The target is a PPPDE domain-containing protein from Saccharomycetales.

Target sequence: MSDVQLYVYDLSKGLARSFGPMLGLSIEGVWHSAIVVHGKEIYFGQGIHVCDAGKTHLGAAEKVEQLGKTELPWEIIAEYLEDINERWSAEKYHLLEHNCNHFSAYLSEFLTGAGIPLYVSSVASQVAATPFGQMLSQQLAFNNGGATWVP

Starting binder, the first reference: QILFRLIDLAIRLLRRRGGDPEASFIALVVAIAAMGRLEDGDEDEEESEEEEEAFEEFYNFLKELEDELDQ

Folding the sequences together gives this model.
Amino acid sequence: MSDVQLYVYDLSKGLARSFGPMLGLSIEGVWHSAIVVHGKEIYFGQGIHVCDAGKTHLGAAEKVEQLGKTELPWEIIAEYLEDINERWSAEKYHLLEHNCNHFSAYLSEFLTGAGIPLYVSSVASQVAATPFGQMLSQQLAFNNGGATWVP
Amino acid sequence: QILFRLIDLAIRLLRRRGGDPEASFIALVVAIAAMGRLEDGDEDEEESEEEEEAFEEFYNFLKELEDELDQ
Repeated sequence: MSDVQLYVYDLSKGLARSFGPMLGLSIEGVWHSAIVVHGKEIYFGQGIHVCDAGKTHLGAAEKVEQLGKTELPWEIIAEYLEDINERWSAEKYHLLEHNCNHFSAYLSEFLTGAGIPLYVSSVASQVAATPFGQMLSQQLAFNNGGATWVP
Repeated sequence: QILFRLIDLAIRLLRRRGGDPEASFIALVVAIAAMGRLEDGDEDEEESEEEEEAFEEFYNFLKELEDELDQ
């Protein structure tokens, strides 16, 4: 059995606390997350990325959450990541509907049977619920050609 | 006003080709926050000194991200 952890990074480096109340949003960070298992850190952005735990460009994780345990050895997990690569390719990334936190939840479900903490995943849904979020997301996806990298 | 500058910078980051998903995500959240504040601000608007400092901190933060991506 191996521990499965979520490394959580605040992309705003603490600034979201200043904006959340101004928008009526209940957020304390703009969260990026990655799954850590077998000493590897796995996340989605421009495709699925794997590195040694703690070695991403984001520096130290703000929080580490315990997601559960897995009986799967690394070799099986790596094979699974290859099997799902098409679903999580770079051109499939969508800031609000198919982002790094959606991937972390998807992979956690496979490894442990459970998702990730709601505070991590709720930023995108709170933003999507605003009139500006819907309008801006549609314009960016349309203006960038939908099939290319969309922010 | 700082809000216009912040929105402009955030949109510039969002439109960047070959973009960075993390930088794009923070820029989207910031743009939405600033646009909501701007729409709401017809009222007499006094931004508190704390609010102005927060917006300036976000501007500086996004500007540093832009500079890093340009290098």

All structures and binding effects here are predictions from modelled interfaces, not measurements.

Problem: Does a candidate with E22→K and E39→A, both in the binder's second helix, gain or lose predicted affinity?

Solution: It loses affinity in the prediction, and the reference stays. E22 rests against target L11 and E39 against target F132. With one charge reversed and the other removed, the candidate has no reliable modelled placement, so neither replacement can be singled out.

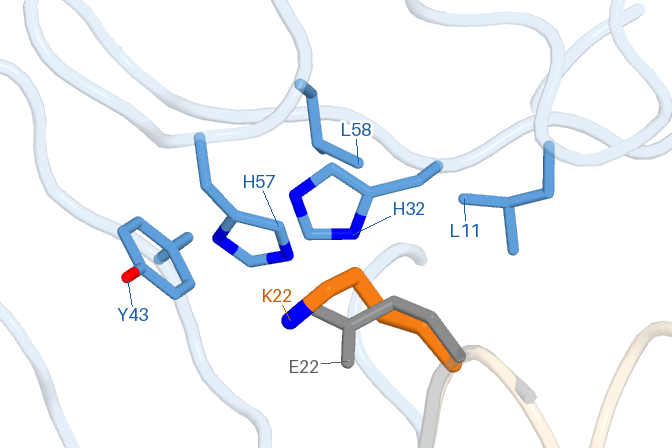
E22→K beside target L11, H32 and L58, with the old side chain gray, the new one orange and target residues blue. These views use one predicted model apiece and draw its polar contacts as dashes; the description keeps to bonds found in a majority of the models.

Problem: True or false: R16→V, in a binder loop, together with E22→Q weakens predicted binding.

Solution: True, it is predicted to weaken, and neither replacement is kept. R16 has no lasting contact with the target, while E22 touches target L11. Glutamine keeps glutamate's shape without its charge, but the bound position is too uncertain to show what goes wrong.

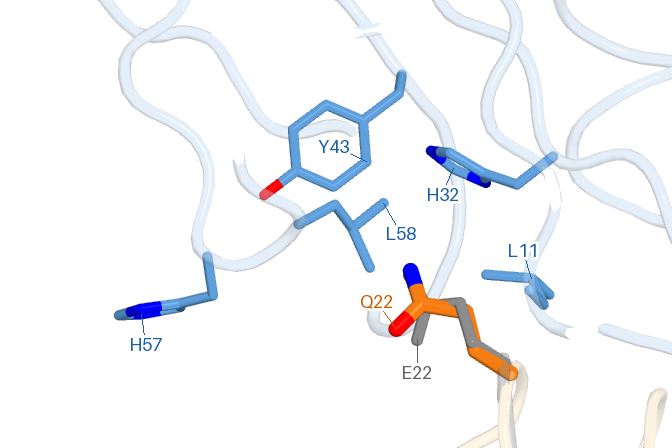
E22→Q near target L11, H32 and Y43.

Problem: Would I26→L, in the second helix, change how the binder is expected to bind?

Solution: Yes, it is predicted to bind far more strongly and becomes the reference. Isoleucine contacts target S12 and V30. Leucine keeps both and adds target L11, while binder E22 gains target H32. The two side chains are the same size, so shape probably matters: leucine branches farther from the backbone and also suits a helix better.

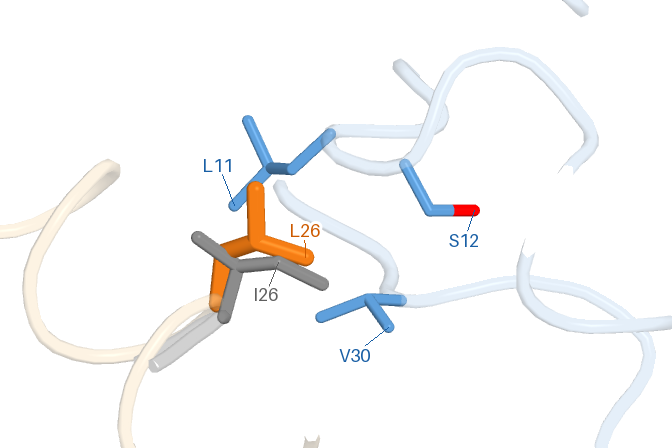
I26→L with target L11, S12 and V30.

Problem: Does pairing L26→R with F55→V, in the third helix, raise or lower predicted affinity?

Solution: It lowers predicted affinity sharply, and the reference stands. L26 lies against target L11, S12 and V30, and F55 against target M22. No dependable complex emerges for the candidate. Putting a charge in a largely nonpolar site and shrinking an aromatic contact could each contribute.

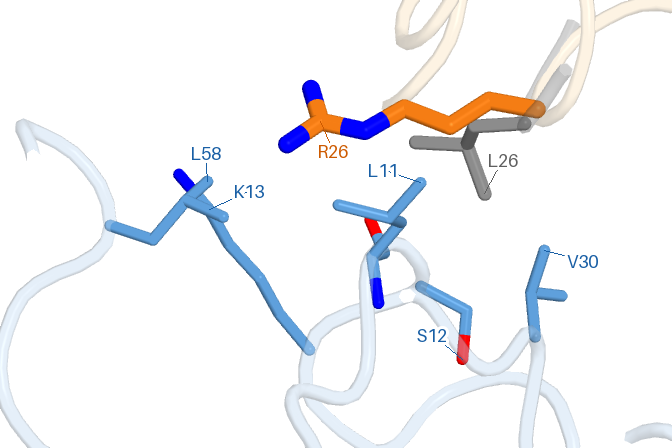
L26→R near target L11, S12, K13 and V30.

Problem: True or false: F25→Y and G36→E, both in the second helix, make a weaker binder in the model.

Solution: False, predicted binding is stronger, and both enter the reference. Tyrosine retains phenylalanine's contacts with target V30, L95 and A124, gives up V123, and hydrogen-bonds to the A124 backbone. Glycine only grazes target F132, whereas glutamate lies against T130 and F132 and hydrogen-bonds to the F132 backbone. Either new anchor may help, as may removing a flexible glycine from a helix.

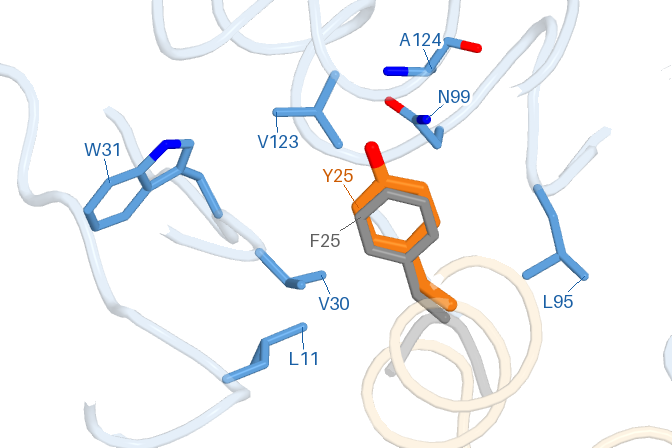
F25→Y among target V30, L95, V123 and A124.

Problem: Would D20→E in the loop, with L28→P in the second helix, bind any differently from the reference?

Solution: Yes, far more weakly by prediction, so both are dropped. D20 just brushes target W149, but L28 sits among target L95, L96, L136 and L140. The candidate cannot be placed on the target with confidence. Proline is the likelier cause, since it disrupts helices and cannot fill leucine's space.

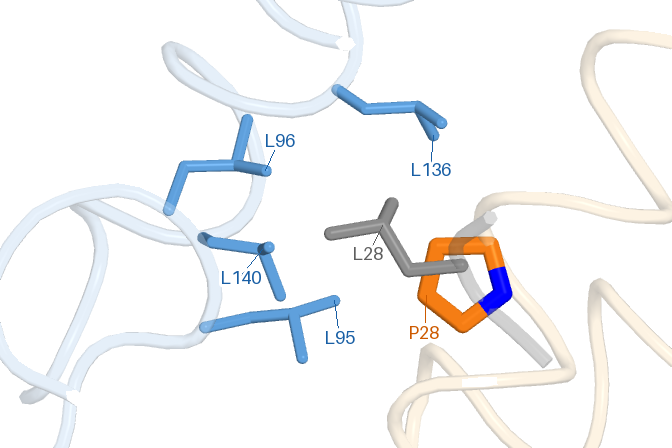
L28→P facing target L95, L96, L136 and L140.

Problem: Is affinity expected to rise or fall with E22→I and A33→S, both in the second helix?

Solution: It is expected to fall steeply, leaving the reference unchanged. Isoleucine keeps target L11 but loses glutamate's contact with H32. Serine keeps alanine's contact with target L23 and adds L25, bringing a hydroxyl to two leucines that cannot bond with it. The hydrogen bond from binder G19's backbone to target Q46 also disappears, suggesting a wider disturbance.

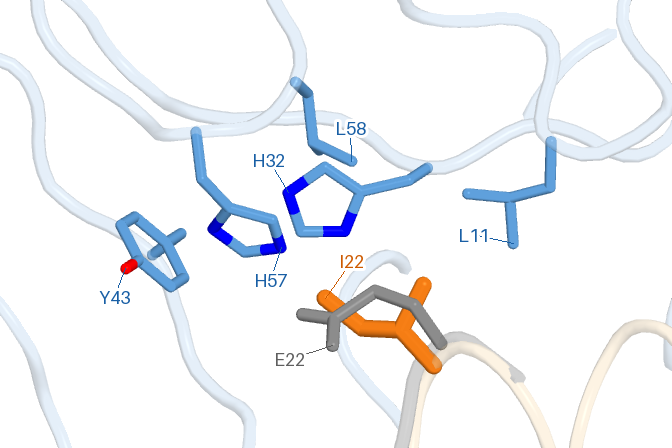
E22→I near target L11, H32 and H57.

Problem: True or false: E50→Q, in the third helix, weakens predicted binding.

Solution: False, predicted binding barely shifts, and the reference keeps E50. Neither side chain holds a steady contact with the target, so this charge seems to matter little. Binder R15 picks up target W149 without evident benefit.

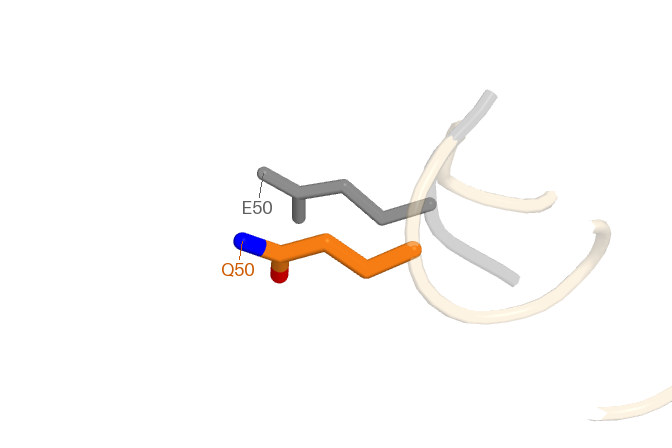
E50→Q, with no target residue close enough to draw.

Problem: Would Y25→I and L28→M, on neighbouring turns of the second helix, alter predicted binding?

Solution: Yes, it is predicted to be much weaker, and the candidate is set aside. Isoleucine still meets target V30 and L95 but loses both the contact and the hydrogen bond with A124. Methionine keeps target L95, L136 and L140 but misses L96. Binder P21 also leaves target G45 and Q46, and new contacts around target M22 and L23 apparently cannot compensate.

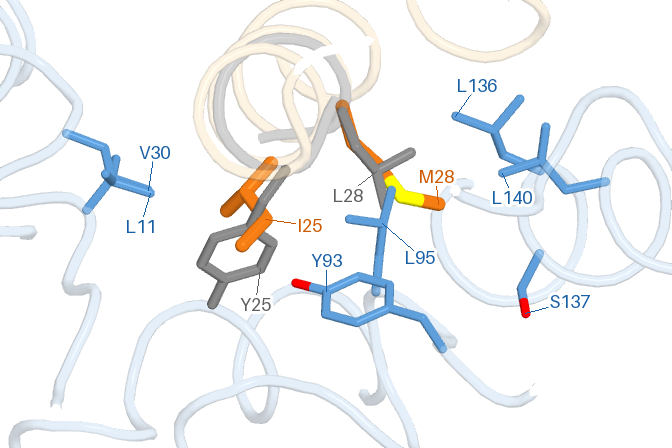
Y25→I and L28→M with target V30, L95, L136 and L140.

Problem: Does the binder gain or lose predicted affinity with V29→F and E36→Q in its second helix?

Solution: It loses predicted affinity, so the reference holds. Valine touches target V30 and V127; phenylalanine keeps V30 and trades V127 for A16, F19, L23 and I27. Glutamine meets target L23 instead of T130 and F132, giving up the backbone hydrogen bond. The larger ring may crowd the helix, or the loss at F132 may outweigh what the ring adds.

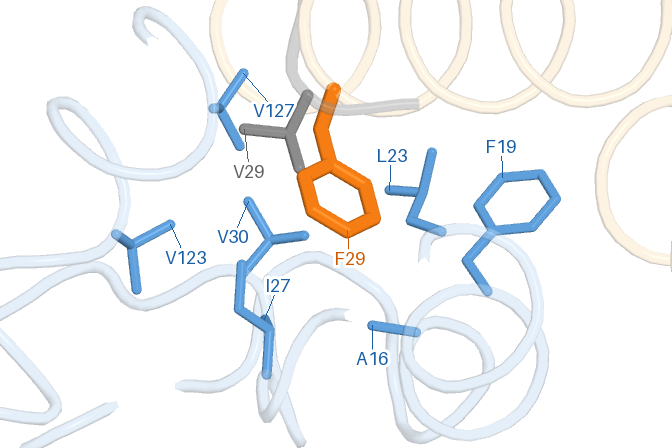
V29→F among target A16, F19, L23, I27 and V30.

Problem: True or false: E22→Y, with E51→I in the third helix, gives a weaker predicted binder.

Solution: True, it is predicted to be far weaker and is not carried forward. Tyrosine keeps target L11 and H32, adds G45 and H57, and hydrogen-bonds to the F44 backbone. Isoleucine touches target M22, as glutamate does. However, binder G19 loses its bond to target Q46, and binder R37 leaves target M22. The bulky ring may displace the nearby loop, though the contacts do not settle the cause.

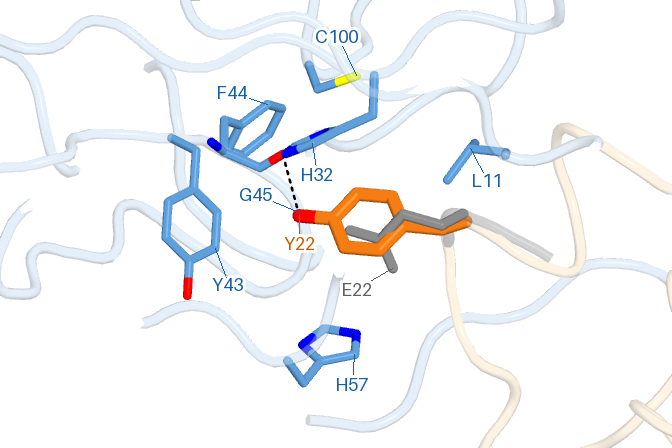
E22→Y with target L11, H32, F44, G45 and H57.

Problem: Would E22→R and Y25→F, a turn apart in the second helix, bind differently from the reference?

Solution: Yes, more weakly in the model, and both are discarded. Arginine keeps target L11 and H32 and adds L58, but reverses the charge. Phenylalanine keeps tyrosine's neighbours and regains target V123, yet lacks the hydroxyl to bond with the A124 backbone. The result fits a role for that bond or for the acidic side chain, without separating them.

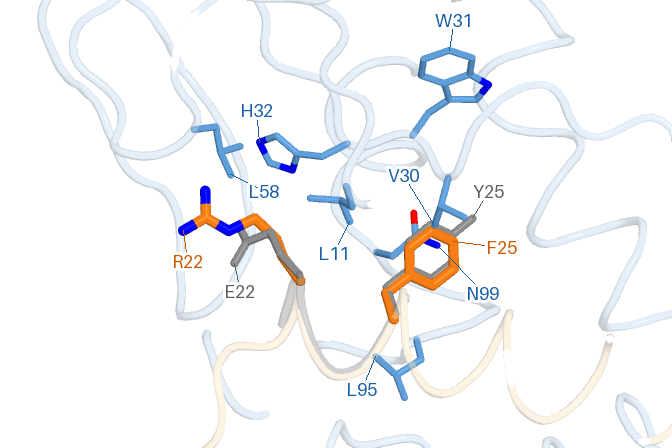
Y25→F and E22→R near target L11, V30, H32, L58 and L95.

Problem: Do E36→Y in the second helix and E50→F in the third raise or lower predicted affinity?

Solution: They lower it in the prediction, and the reference remains. Tyrosine keeps target T130 and F132 and adds L23, but loses the hydrogen bond to the F132 backbone. Position 50 stays clear of the target. The ring at 36 may fit less well, although an exposed phenylalanine at 50 could carry its own cost.

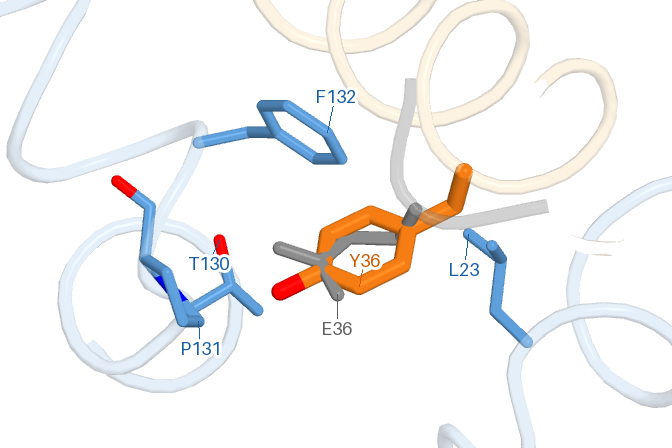
E36→Y beside target L23, T130 and F132.

Problem: True or false: L26→Q and L28→Y, both in the second helix, weaken modelled binding.

Solution: True, modelled binding is much weaker, so both leucines stay. Glutamine hydrogen-bonds to the backbone of target L11 and S12 but loses V30. Tyrosine trades target L140 for V127 and bonds to S137 and the G133 backbone, while binder G19 loses its bond to target Q46. Polar groups must shed water to bind, so the new bonds may be poor payment for leucine's nonpolar fit.

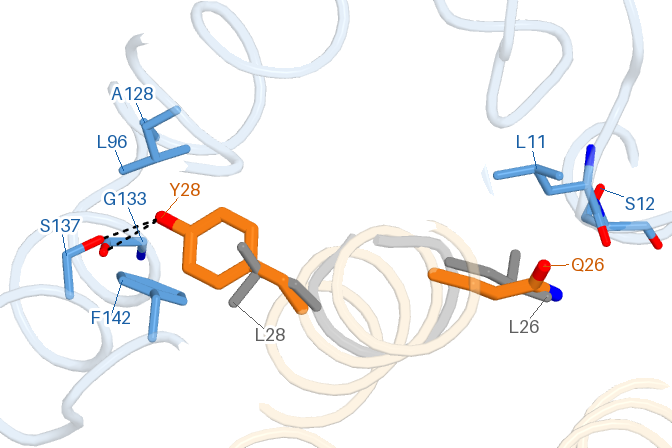
L28→Y and L26→Q with target L11, S12, L96, G133 and S137.

Problem: Would L14→Q, in the first helix, make any difference to predicted binding?

Solution: Yes, predicted binding is weaker, and the reference keeps L14. Leucine lies against target L140, whereas glutamine meets L95. Farther away, binder R37 loses target M22 and binder F58 loses target A16. A polar amide probably suits this leucine-rich surface less well.

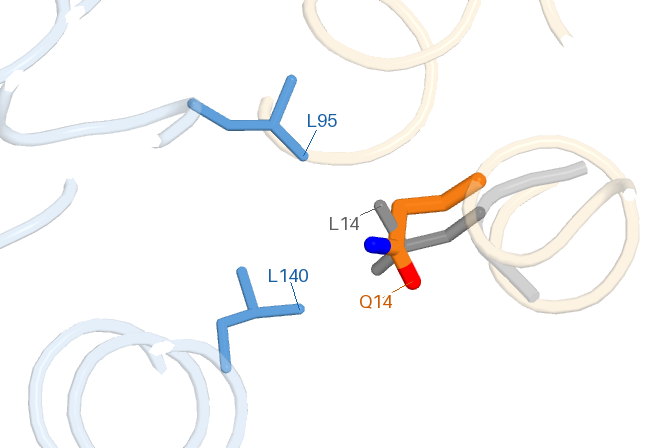
L14→Q near target L95 and L140.

Problem: Does a candidate with L26→V and E51→W gain or lose affinity in the model?

Solution: It loses a great deal of predicted affinity and is passed over. Valine keeps target L11 and V30 but no longer reaches S12. Binder E22 loses target H32, and binder Y25 loses contacts with target L95 and A124. In the third helix, tryptophan adds target P21 to glutamate's contact with M22. Valine may underfill its site, or tryptophan may tilt the binder.

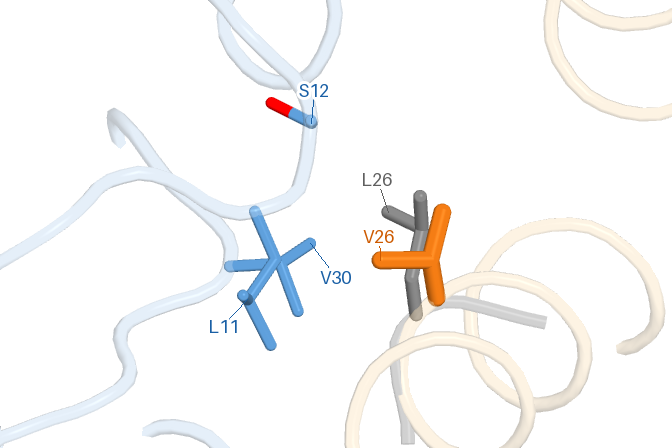
L26→V with target L11, S12 and V30.

Problem: True or false: I11→L in the first helix, with I32→V in the second, weakens predicted binding.

Solution: False, predicted binding strengthens, and this candidate becomes the reference. Binder position 11 touches target L136 either way. Valine keeps target V127, F132 and G133 and adds T130. Binder L6, L28 and E53 gain target L23, V127 and F19, respectively, while binder E36 loses its hydrogen bond and binder R37 and F55 leave target M22. The smaller valine may let the helix settle closer, but the two replacements are not tested apart.

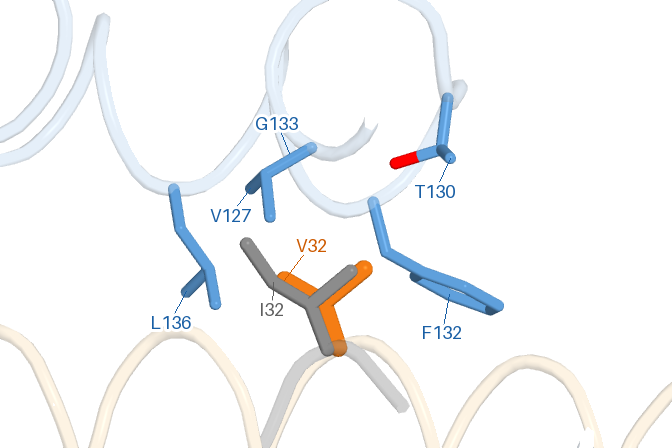
I32→V among target V127, T130, F132 and G133.

The best design overall carries I11→L, F25→Y, I26→L, I32→V and G36→E, and is predicted to bind far more strongly than the start.

Final sequence: QILFRLIDLALRLLRRRGGDPEASYLALVVAVAAMERLEDGDEDEEESEEEEEAFEEFYNFLKELEDELDQ

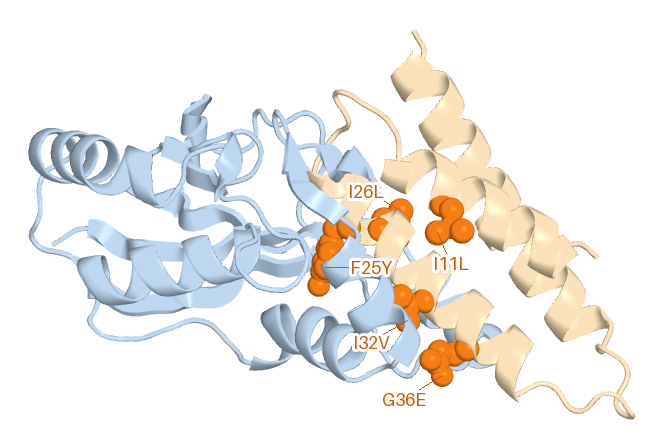
The final complex, with the target pale blue, the binder pale orange and side chains that differ from the start as orange spheres.

Against this target, the predictions favor a closely fitted, mostly nonpolar face on the binder's second helix. The clearest preference is leucine at 26, against target L11, S12 and V30. Also favored, on evidence from paired replacements, are tyrosine at 25 bonding to the target A124 backbone, leucine at 28 against target L95, L96 and L136, and compact valines at 29 and 32. Glutamate is favored at 22, beside target L11 and H32, and at 36, beside target F132, although the hydrogen bond from 36 appears dispensable.

Around this core, the favored design keeps leucine at 14 and the bond from binder G19's backbone to target Q46. Third-helix phenylalanines 55, 58 and 61 cover the nonpolar patch formed by target L15, F19 and L23, while position 50 tolerates losing its charge.

The predictions argue against proline within the second helix, polar side chains in place of the contacting leucines, and bulky rings at 22, 28, 29 or 36, though most of these are tested only alongside another replacement. Extra contacts and hydrogen bonds alone do not ensure stronger predicted binding; the gains come with modest changes that preserve the nonpolar core.